Researcher: The target is a Paracoccaceae protein containing a lysozyme inhibitor LprI-like N-terminal domain, and the site is a mostly helical patch.

Target sequence, possibly a single domain: MLLLSATAARSEPVKVPYSPQVLDACLAANVGLARQACIGVGAQYCMAQSGFGSSNAGMGMCFGAERDDWDARLNAAYQAVLKTDGASDAEMKSLGSAAPPQVPALREMQRDWVAFRDAACTYEMTTWGGGSGAGPAGSECEMTLTARQALRLMARRDRLEARSQ

Starting minibinder: MTLEEQLAIVAERAIDANSDYVLAEYEKNGGKLDFDLVFDLMKEYVAEKMGDPELLRKVKNAQVTEDRPDAFMLILAAFLAMKNRRRAAAR

Co-folded model of the target and the binder:
């Protein structure tokens, strides 16, 4: 343990050795469905660093870090899609089109997806019967489901951007 | 295509084409990836499978430049993606 007086530099939480550049490299080398293979590469890199892969706490922190990276990517893609869909909805309305509005469906889908992910990963943790592996299993579940949704919305964003060219 | 994207693609193809060998050496080395081995496989892949002298020079330069840590990240990403694909196929 650090000495009692954690120096001023010791008031910060433990630094997780996660590098989003690892995930960036994988995504650059893969397209479409092949990007599924990139899920977990950042966490695996993190767990290979100094002791993080040898404990449930370390593994959970690495899975959580990649989950947070995917969450940021998901939110960025969601906002991009929301903006483009909003512009399209406004245009269709001005033309008197009967096209169903996209933004309400996008918002509802994302709300329901968050609820599903939380429930699915809660259930995953229960399958460990209170064992110490439940934490990392939950974090890995959250990482995986967030990554899949992020890839789905990123693909939608990319298709929308290609059409506007 | 950027240099980083080209190198990431070459690393993936070279590792996938030699995956049994790369994994065997990784395990033999106590779970440590031999980056110079992978660079050799990348150079071989470009020279023999792509026939691209300019890209071959880029791979050689990436191995010896002061920016070598960035190339290590690309190789690690390719290696870890290969491991993930093998686990998925084993199911």
């Amino acid at each position: 343990m650090l000495l009692l007086s954690a120096t001023a530099a010791r008031s910060e939480p433990v630094k997780v050795p996660y590098s989003p550049q690892v995930l960036d490299a994988c995504l650059a080398a893969n397209v479409g469905l092949a990007r599924q293979a990139c899920i977990g590469v950042g966490a695996q890199y993190c767990m290979a660093q100094s002791g993080f892969g040898s404990s449930n706490a370390g593994m959970g922190m690495c899975f959580g870090a990649e989950r947070d990276d995917w969450d940021a990517r998901l939110n960025a893609a969601y906002q991009a899609v929301l903006k483009t869909d909003g512009a399209s909805d406004a245009e269709m309305k001005s033309l008197g089109s009967a096209a169903p509005p996209q933004v309400p469906a996008l918002r509802e889908m994302q709300r329901d997806w968050v609820a599903f992910r939380d429930a699915a990963c809660t259930y995953e943790m229960t399958t460990w019967g209170g064992g110490s592996g439940a934490g990392p299993a939950g974090s890995e579940c959250e990482m995986t489901l967030t990554a899949r949704q992020a890839l789905r919305l990123m693909a939608r964003r990319d298709r929308l951007e290609a059409r506007s060219q | 295509m950027t240099l980083e994207e080209q190198l990431a693609i070459v690393a993936e193809r070279a590792i996938d084409a030699n995956s049994d060998y790369v994994l065997a050496e990784y395990e033999k080395n106590g779970g440590k990836l031999d980056f110079d081995l992978v660079f050799d496989l990348m150079k071989e892949y470009v020279a023999e499978k792509m026939g691209d002298p300019e890209l071959l020079r880029k791979v050689k330069n990436a191995q010896v430049t002061e920016d070598r840590p960035d190339a290590f990240m690309l190789i690690l990403a390719a290696f870890l993606a290969m491991k993930n694909r093998r686990r998925a196929a084993a199911r």

Modeller: All binding effects here are estimated from computed structures, without experimental testing. The binder's fourth helix supplies most of the starting contacts, through Met73, Leu74, Leu76, Ala77, Leu80, Asn84 and Arg85, while Glu12 reaches over from its first helix.

Researcher: With that as the working design, compare a mutant carrying Asn84 to Asp and Arg85 to Asp. Which is predicted to bind more tightly?

Modeller: The working design. Both original residues rest against target Ala37, and Asn84 hydrogen-bonds to target Gln44 and the backbone of Ala37 and Ile39. The mutant has no reliable placement. Aspartate lacks asparagine's hydrogen-bond donor, but either replacement could be responsible.

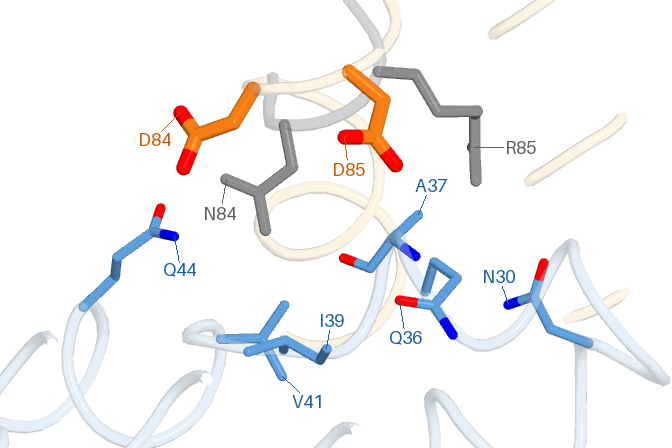
Asn84 to Asp and Arg85 to Asp, overlaid on the earlier pose near target Ala37, Ile39 and Gln44, with old side chains gray, new ones orange and target residues blue. Only one of the repeated predictions is pictured each time, with dashes for its possible hydrogen bonds; the discussion ignores those that don't recur across predictions.

Researcher: Does Ala77 to Ile strengthen predicted binding?

Modeller: No, predicted binding weakens. Ala77 sits against target Val22, Ala25 and Cys26. Branched isoleucine may crowd that spot, though its contacts are uncertain.

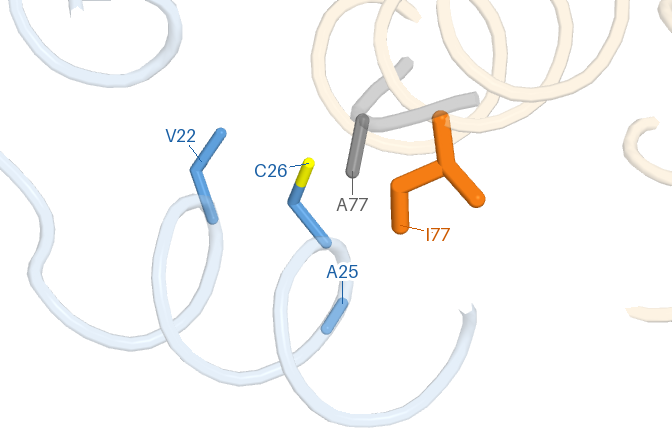
Ala77 to Ile beside target Val22, Ala25 and Cys26.

Researcher: Assess whether Leu80 to Phe with Asn84 to Tyr is expected to gain or lose affinity.

Modeller: It is expected to lose affinity. Leu80 lies against target Val41 and Gln44, beside the hydrogen bonds of binder Asn84. Aromatic rings may be too bulky here, but no dependable pose shows which is at fault.

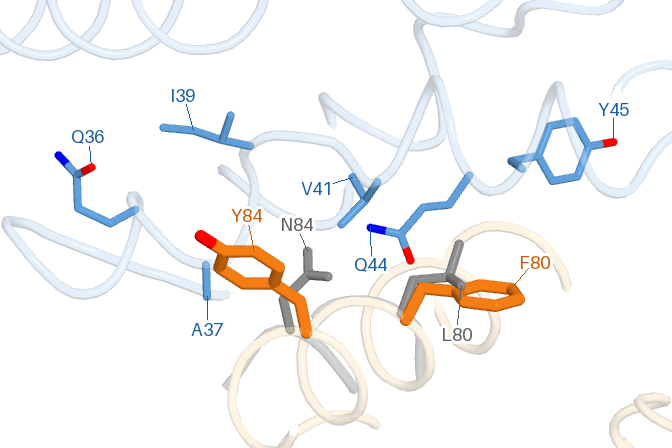
Leu80 to Phe and Asn84 to Tyr, overlaid on the earlier pose near target Ala37, Val41 and Gln44.

Researcher: If Ile9 to Leu were made, would the binder lose grip?

Modeller: Yes, its modelled grip loosens. Ile9, on the first helix, only grazes target Ala29, and the mutant's placement is unclear, so contacts do not explain the loss.

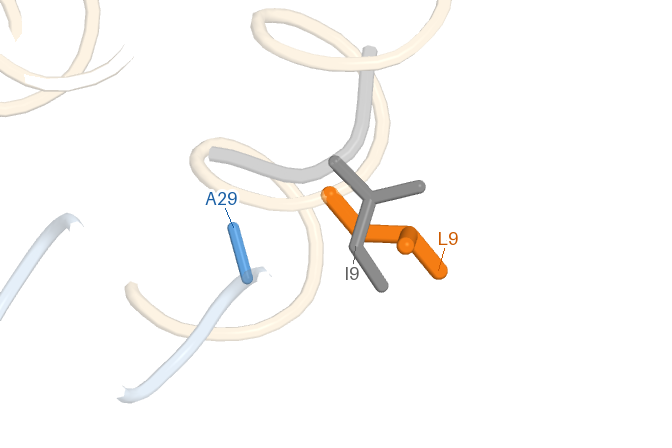
Ile9 to Leu beside target Ala29.

Researcher: Does Ala77 to Tyr tend to improve or spoil binding?

Modeller: It is predicted to spoil it. No trustworthy pose emerges, but a large ring probably cannot fit where alanine's methyl meets target Val22, Ala25 and Cys26.

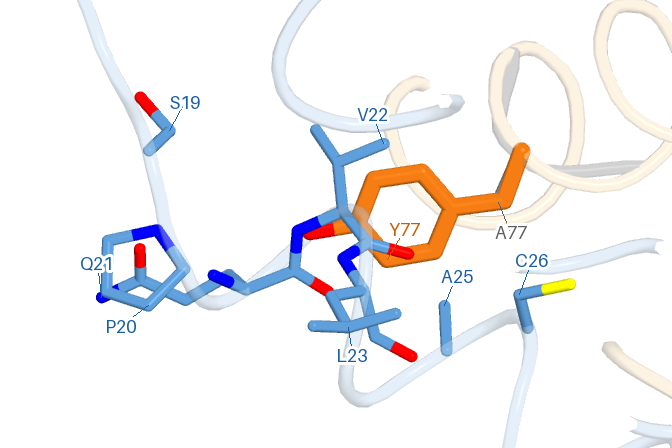
Ala77 to Tyr, overlaid on the earlier pose near target Val22, Ala25 and Cys26.

Researcher: Compare Leu80 to Phe plus Arg85 to Phe with the working design. Which binds more tightly?

Modeller: Predictions favor the working design. Its Leu80 meets target Val41 and Gln44, and its Arg85 meets target Ala37. Rigid rings may fit less well, but their contacts are unresolved and their effects inseparable here.

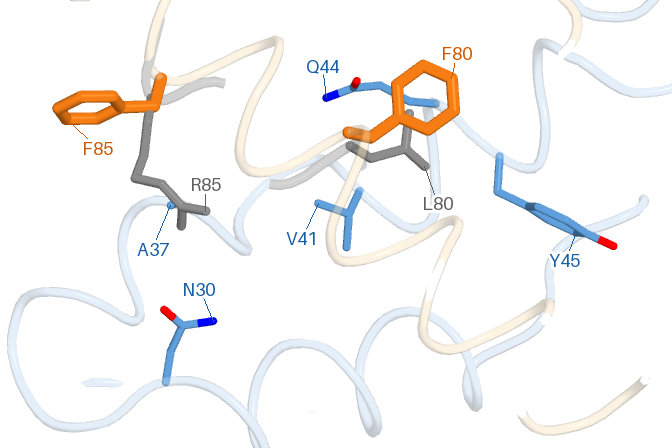
Leu80 to Phe and Arg85 to Phe, overlaid on the earlier pose near target Ala37, Val41 and Gln44.

Researcher: Does Glu5 to Met with Asn84 to Ser bring stronger binding?

Modeller: No, computed binding weakens. Glu5 only brushes target Ala28. Serine may be too short to keep asparagine's hydrogen bonds, though the pose is uncertain and methionine could also contribute.

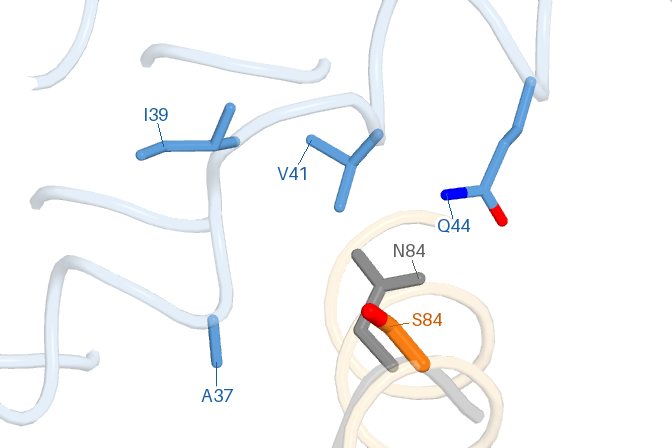
Asn84 to Ser, overlaid on the earlier pose near target Ala37, Ile39 and Gln44.

Researcher: Is Leu80 to Met likely to gain or lose affinity?

Modeller: A loss is predicted. Methionine is also hydrophobic, so leucine's branched shape may be what suits target Val41 and Gln44. The new contacts cannot be assigned reliably.

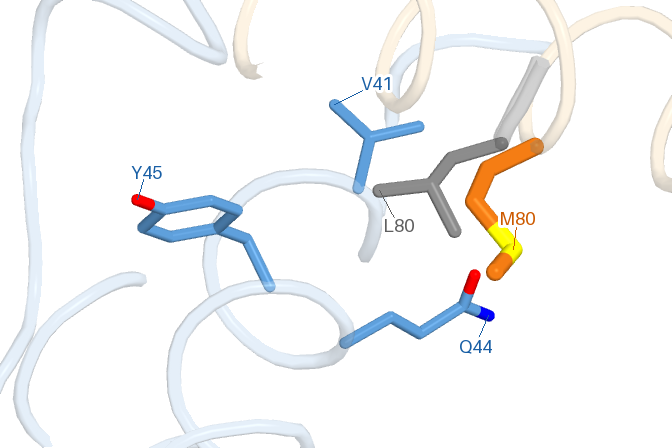
Leu80 to Met beside target Val41, Gln44 and Tyr45.

Researcher: Would Glu12 to Arg with Ala77 to Ile loosen the grip?

Modeller: No, the predicted grip stays about the same, and the starting sequence remains the working design. Glu12 touches target Ala29 and hydrogen-bonds to target Asn30. Since Ala77 to Ile alone fares worse, arginine may offset its cost, but there is no secure pose to show how.

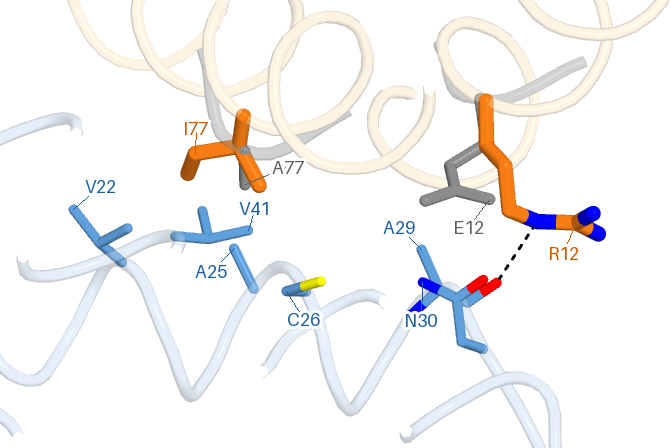
Glu12 to Arg and Ala77 to Ile near target Val22, Ala25, Ala29 and Asn30.

Researcher: Does Glu12 to Trp with Arg85 to Val tend to help or harm binding?

Modeller: It is expected to harm it. Tryptophan might disrupt the hydrogen bond to target Asn30, or valine might fall short of target Ala37. Without a settled pose, both remain possible.

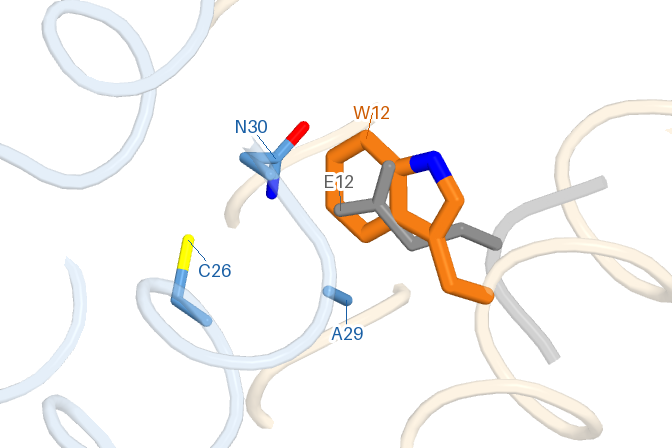
Glu12 to Trp beside target Cys26, Ala29 and Asn30.

Researcher: Which holds more tightly, the working design or a mutant with Ile9 to Asn and Ala81 to Gly?

Modeller: The working design is predicted to. Ile9 skims target Ala29, while binder Ala81 lightly touches target Cys26, Ala37 and Val41. Both replacements remove nonpolar surface, and glycine can destabilize helices, but the mutant's arrangement is uncertain.

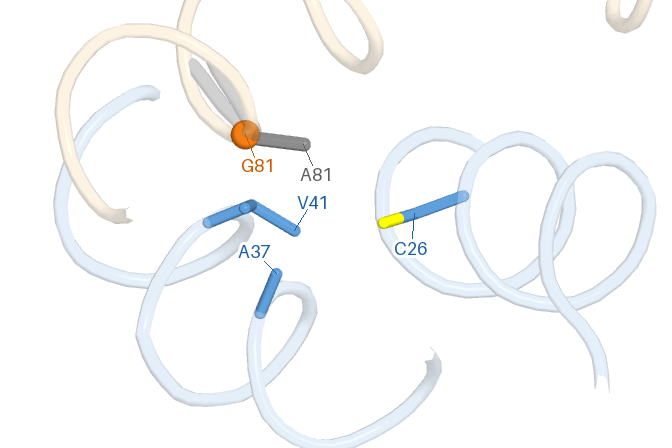
Ala81 to Gly, overlaid on the earlier pose near target Cys26, Ala37 and Val41.

Researcher: Does Glu12 to Gln with Met73 to Ile bring stronger binding?

Modeller: Yes, predicted binding is far stronger, and this becomes the working design. Gln12 keeps the contact with target Ala29 and the hydrogen bond to Asn30, and now also packs against Asn30. Where Met73 meets target Tyr45, Ile73 meets target Gln21 and Val22. Elsewhere, binder Glu5 settles against target Ala28, and binder Arg85 gains a hydrogen bond to the backbone of target Ala34. A neutral amide and a compact hydrophobic side chain may seat both helices better, but neither earns the credit alone.

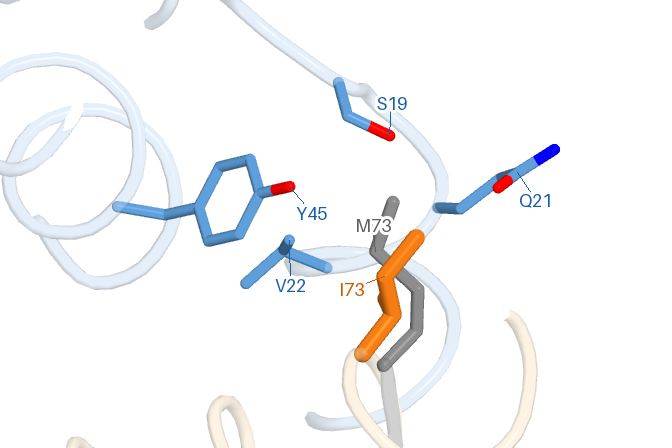
Met73 to Ile beside target Gln21, Val22 and Tyr45.

Researcher: Assess whether Pro69 to Ala is likely to gain or lose affinity.

Modeller: It is predicted to lose affinity. Neither residue makes lasting contact with the target, yet binder Glu5 loses its packing against target Ala28. Proline may help indirectly by shaping the fourth helix.

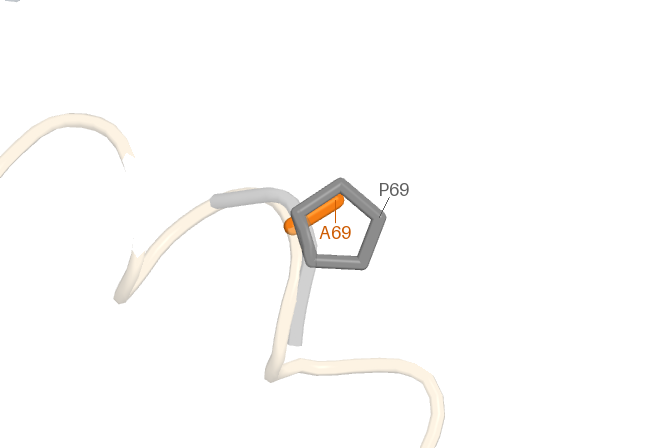
Pro69 to Ala, with no target residue near enough to draw.

Researcher: Would Ile9 to Asn by itself cost the working design any grip?

Modeller: Yes, the modelled grip loosens greatly. Ile9 brushes target Ala28 and Ala29, asparagine brushes only Ala29, and binder Glu5 again slips from target Ala28. Since leucine also fares worse in the starting design, isoleucine's shape may matter along with its hydrophobicity.

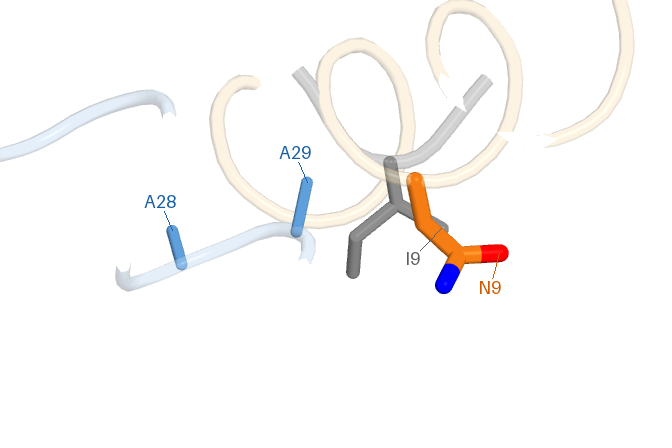
Ile9 to Asn beside target Ala28 and Ala29.

Researcher: Does Arg85 to Phe alone tend to improve or spoil binding?

Modeller: It severely spoils predicted binding. In the working design, Arg85 hydrogen-bonds to the target's Asn30 and Ala34 backbone and leans on its Ala37. The mutant cannot be placed with confidence, but a phenyl ring cannot supply those bonds, which plausibly explains the loss.

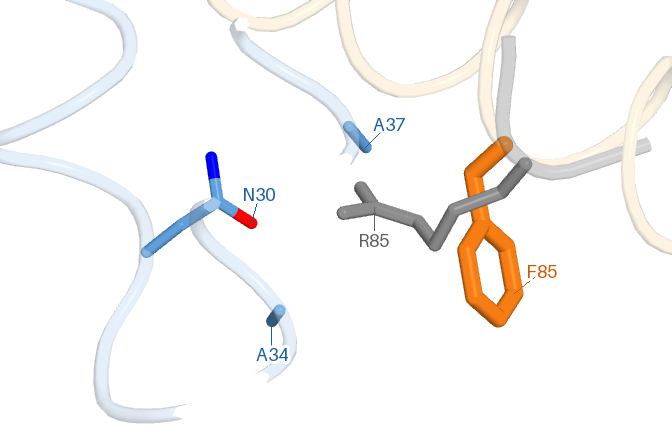
Arg85 to Phe beside target Asn30, Ala34 and Ala37.

Researcher: Compare Glu4 to Phe with the working design. Which binds more tightly?

Modeller: The mutant is predicted to, and it becomes the working design. Glu4 has no consistent target contact, whereas Phe4 lies across target Gln21, Asp24 and Ala25. The ring probably buries more surface, and removing a negative charge near target Asp24 may help too.

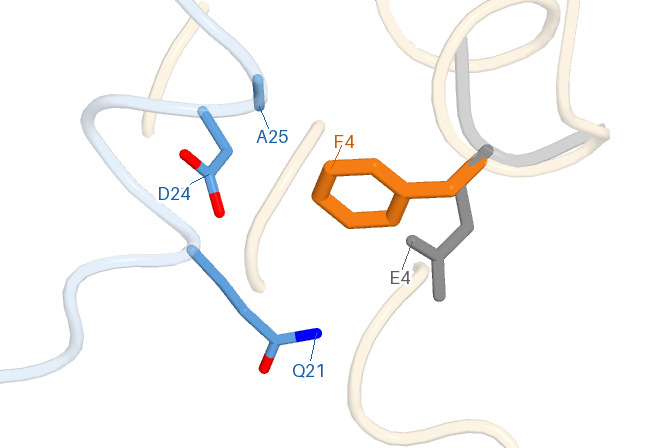
Glu4 to Phe beside target Gln21, Asp24 and Ala25.

Researcher: Does Ala81 to Ile strengthen binding?

Modeller: No, computed binding weakens sharply. Ala81 rests on target Ala37, while isoleucine meets target Cys26 instead. Binder Gln12 and Leu80 lose their packing against target Asn30 and Val41 respectively, and binder Asn84 loses its hydrogen bond to the target's Ala37 backbone. The extra bulk seems to wedge the surfaces apart.

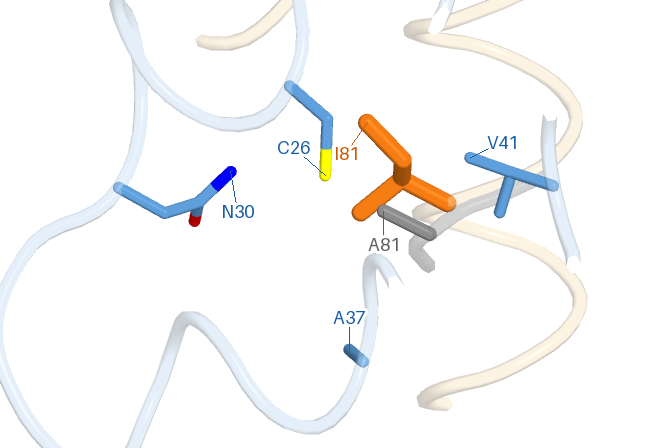
Ala81 to Ile beside target Cys26, Asn30, Ala37 and Val41.

Researcher: Which design ranks highest overall?

Modeller: The one carrying Glu4 to Phe, Glu12 to Gln and Met73 to Ile. It is predicted to bind far better than the start, with a confidently modelled interface.

Its sequence: MTLFEQLAIVAQRAIDANSDYVLAEYEKNGGKLDFDLVFDLMKEYVAEKMGDPELLRKVKNAQVTEDRPDAFILILAAFLAMKNRRRAAAR

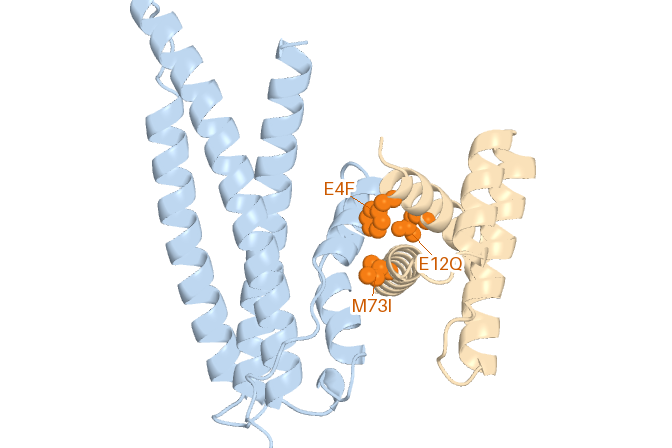
The final complex, with the target pale blue, the binder pale orange and side chains differing from the start as orange spheres.

Researcher: What does this target want from a binder?

Modeller: The predictions favor a hydrophobic face on the fourth helix, with Ile73, Leu76 and Leu80 covering target Val22, Val41 and Tyr45, and small alanines at 77 and 81. Beside it, they favor hydrogen-bond donors, Asn84 and Arg85, reaching the target's backbone, Gln44 and Asn30. On the first helix, they favor aromatic Phe4, branched Ile9 and the amide of Gln12, whose benefit is seen only together with Ile73. They argue against adding bulk at binder positions 77 and 81, changing the shape of Ile9 or Leu80, giving up the hydrogen bonds of Asn84 or Arg85, and replacing Pro69 merely because it makes no steady contact.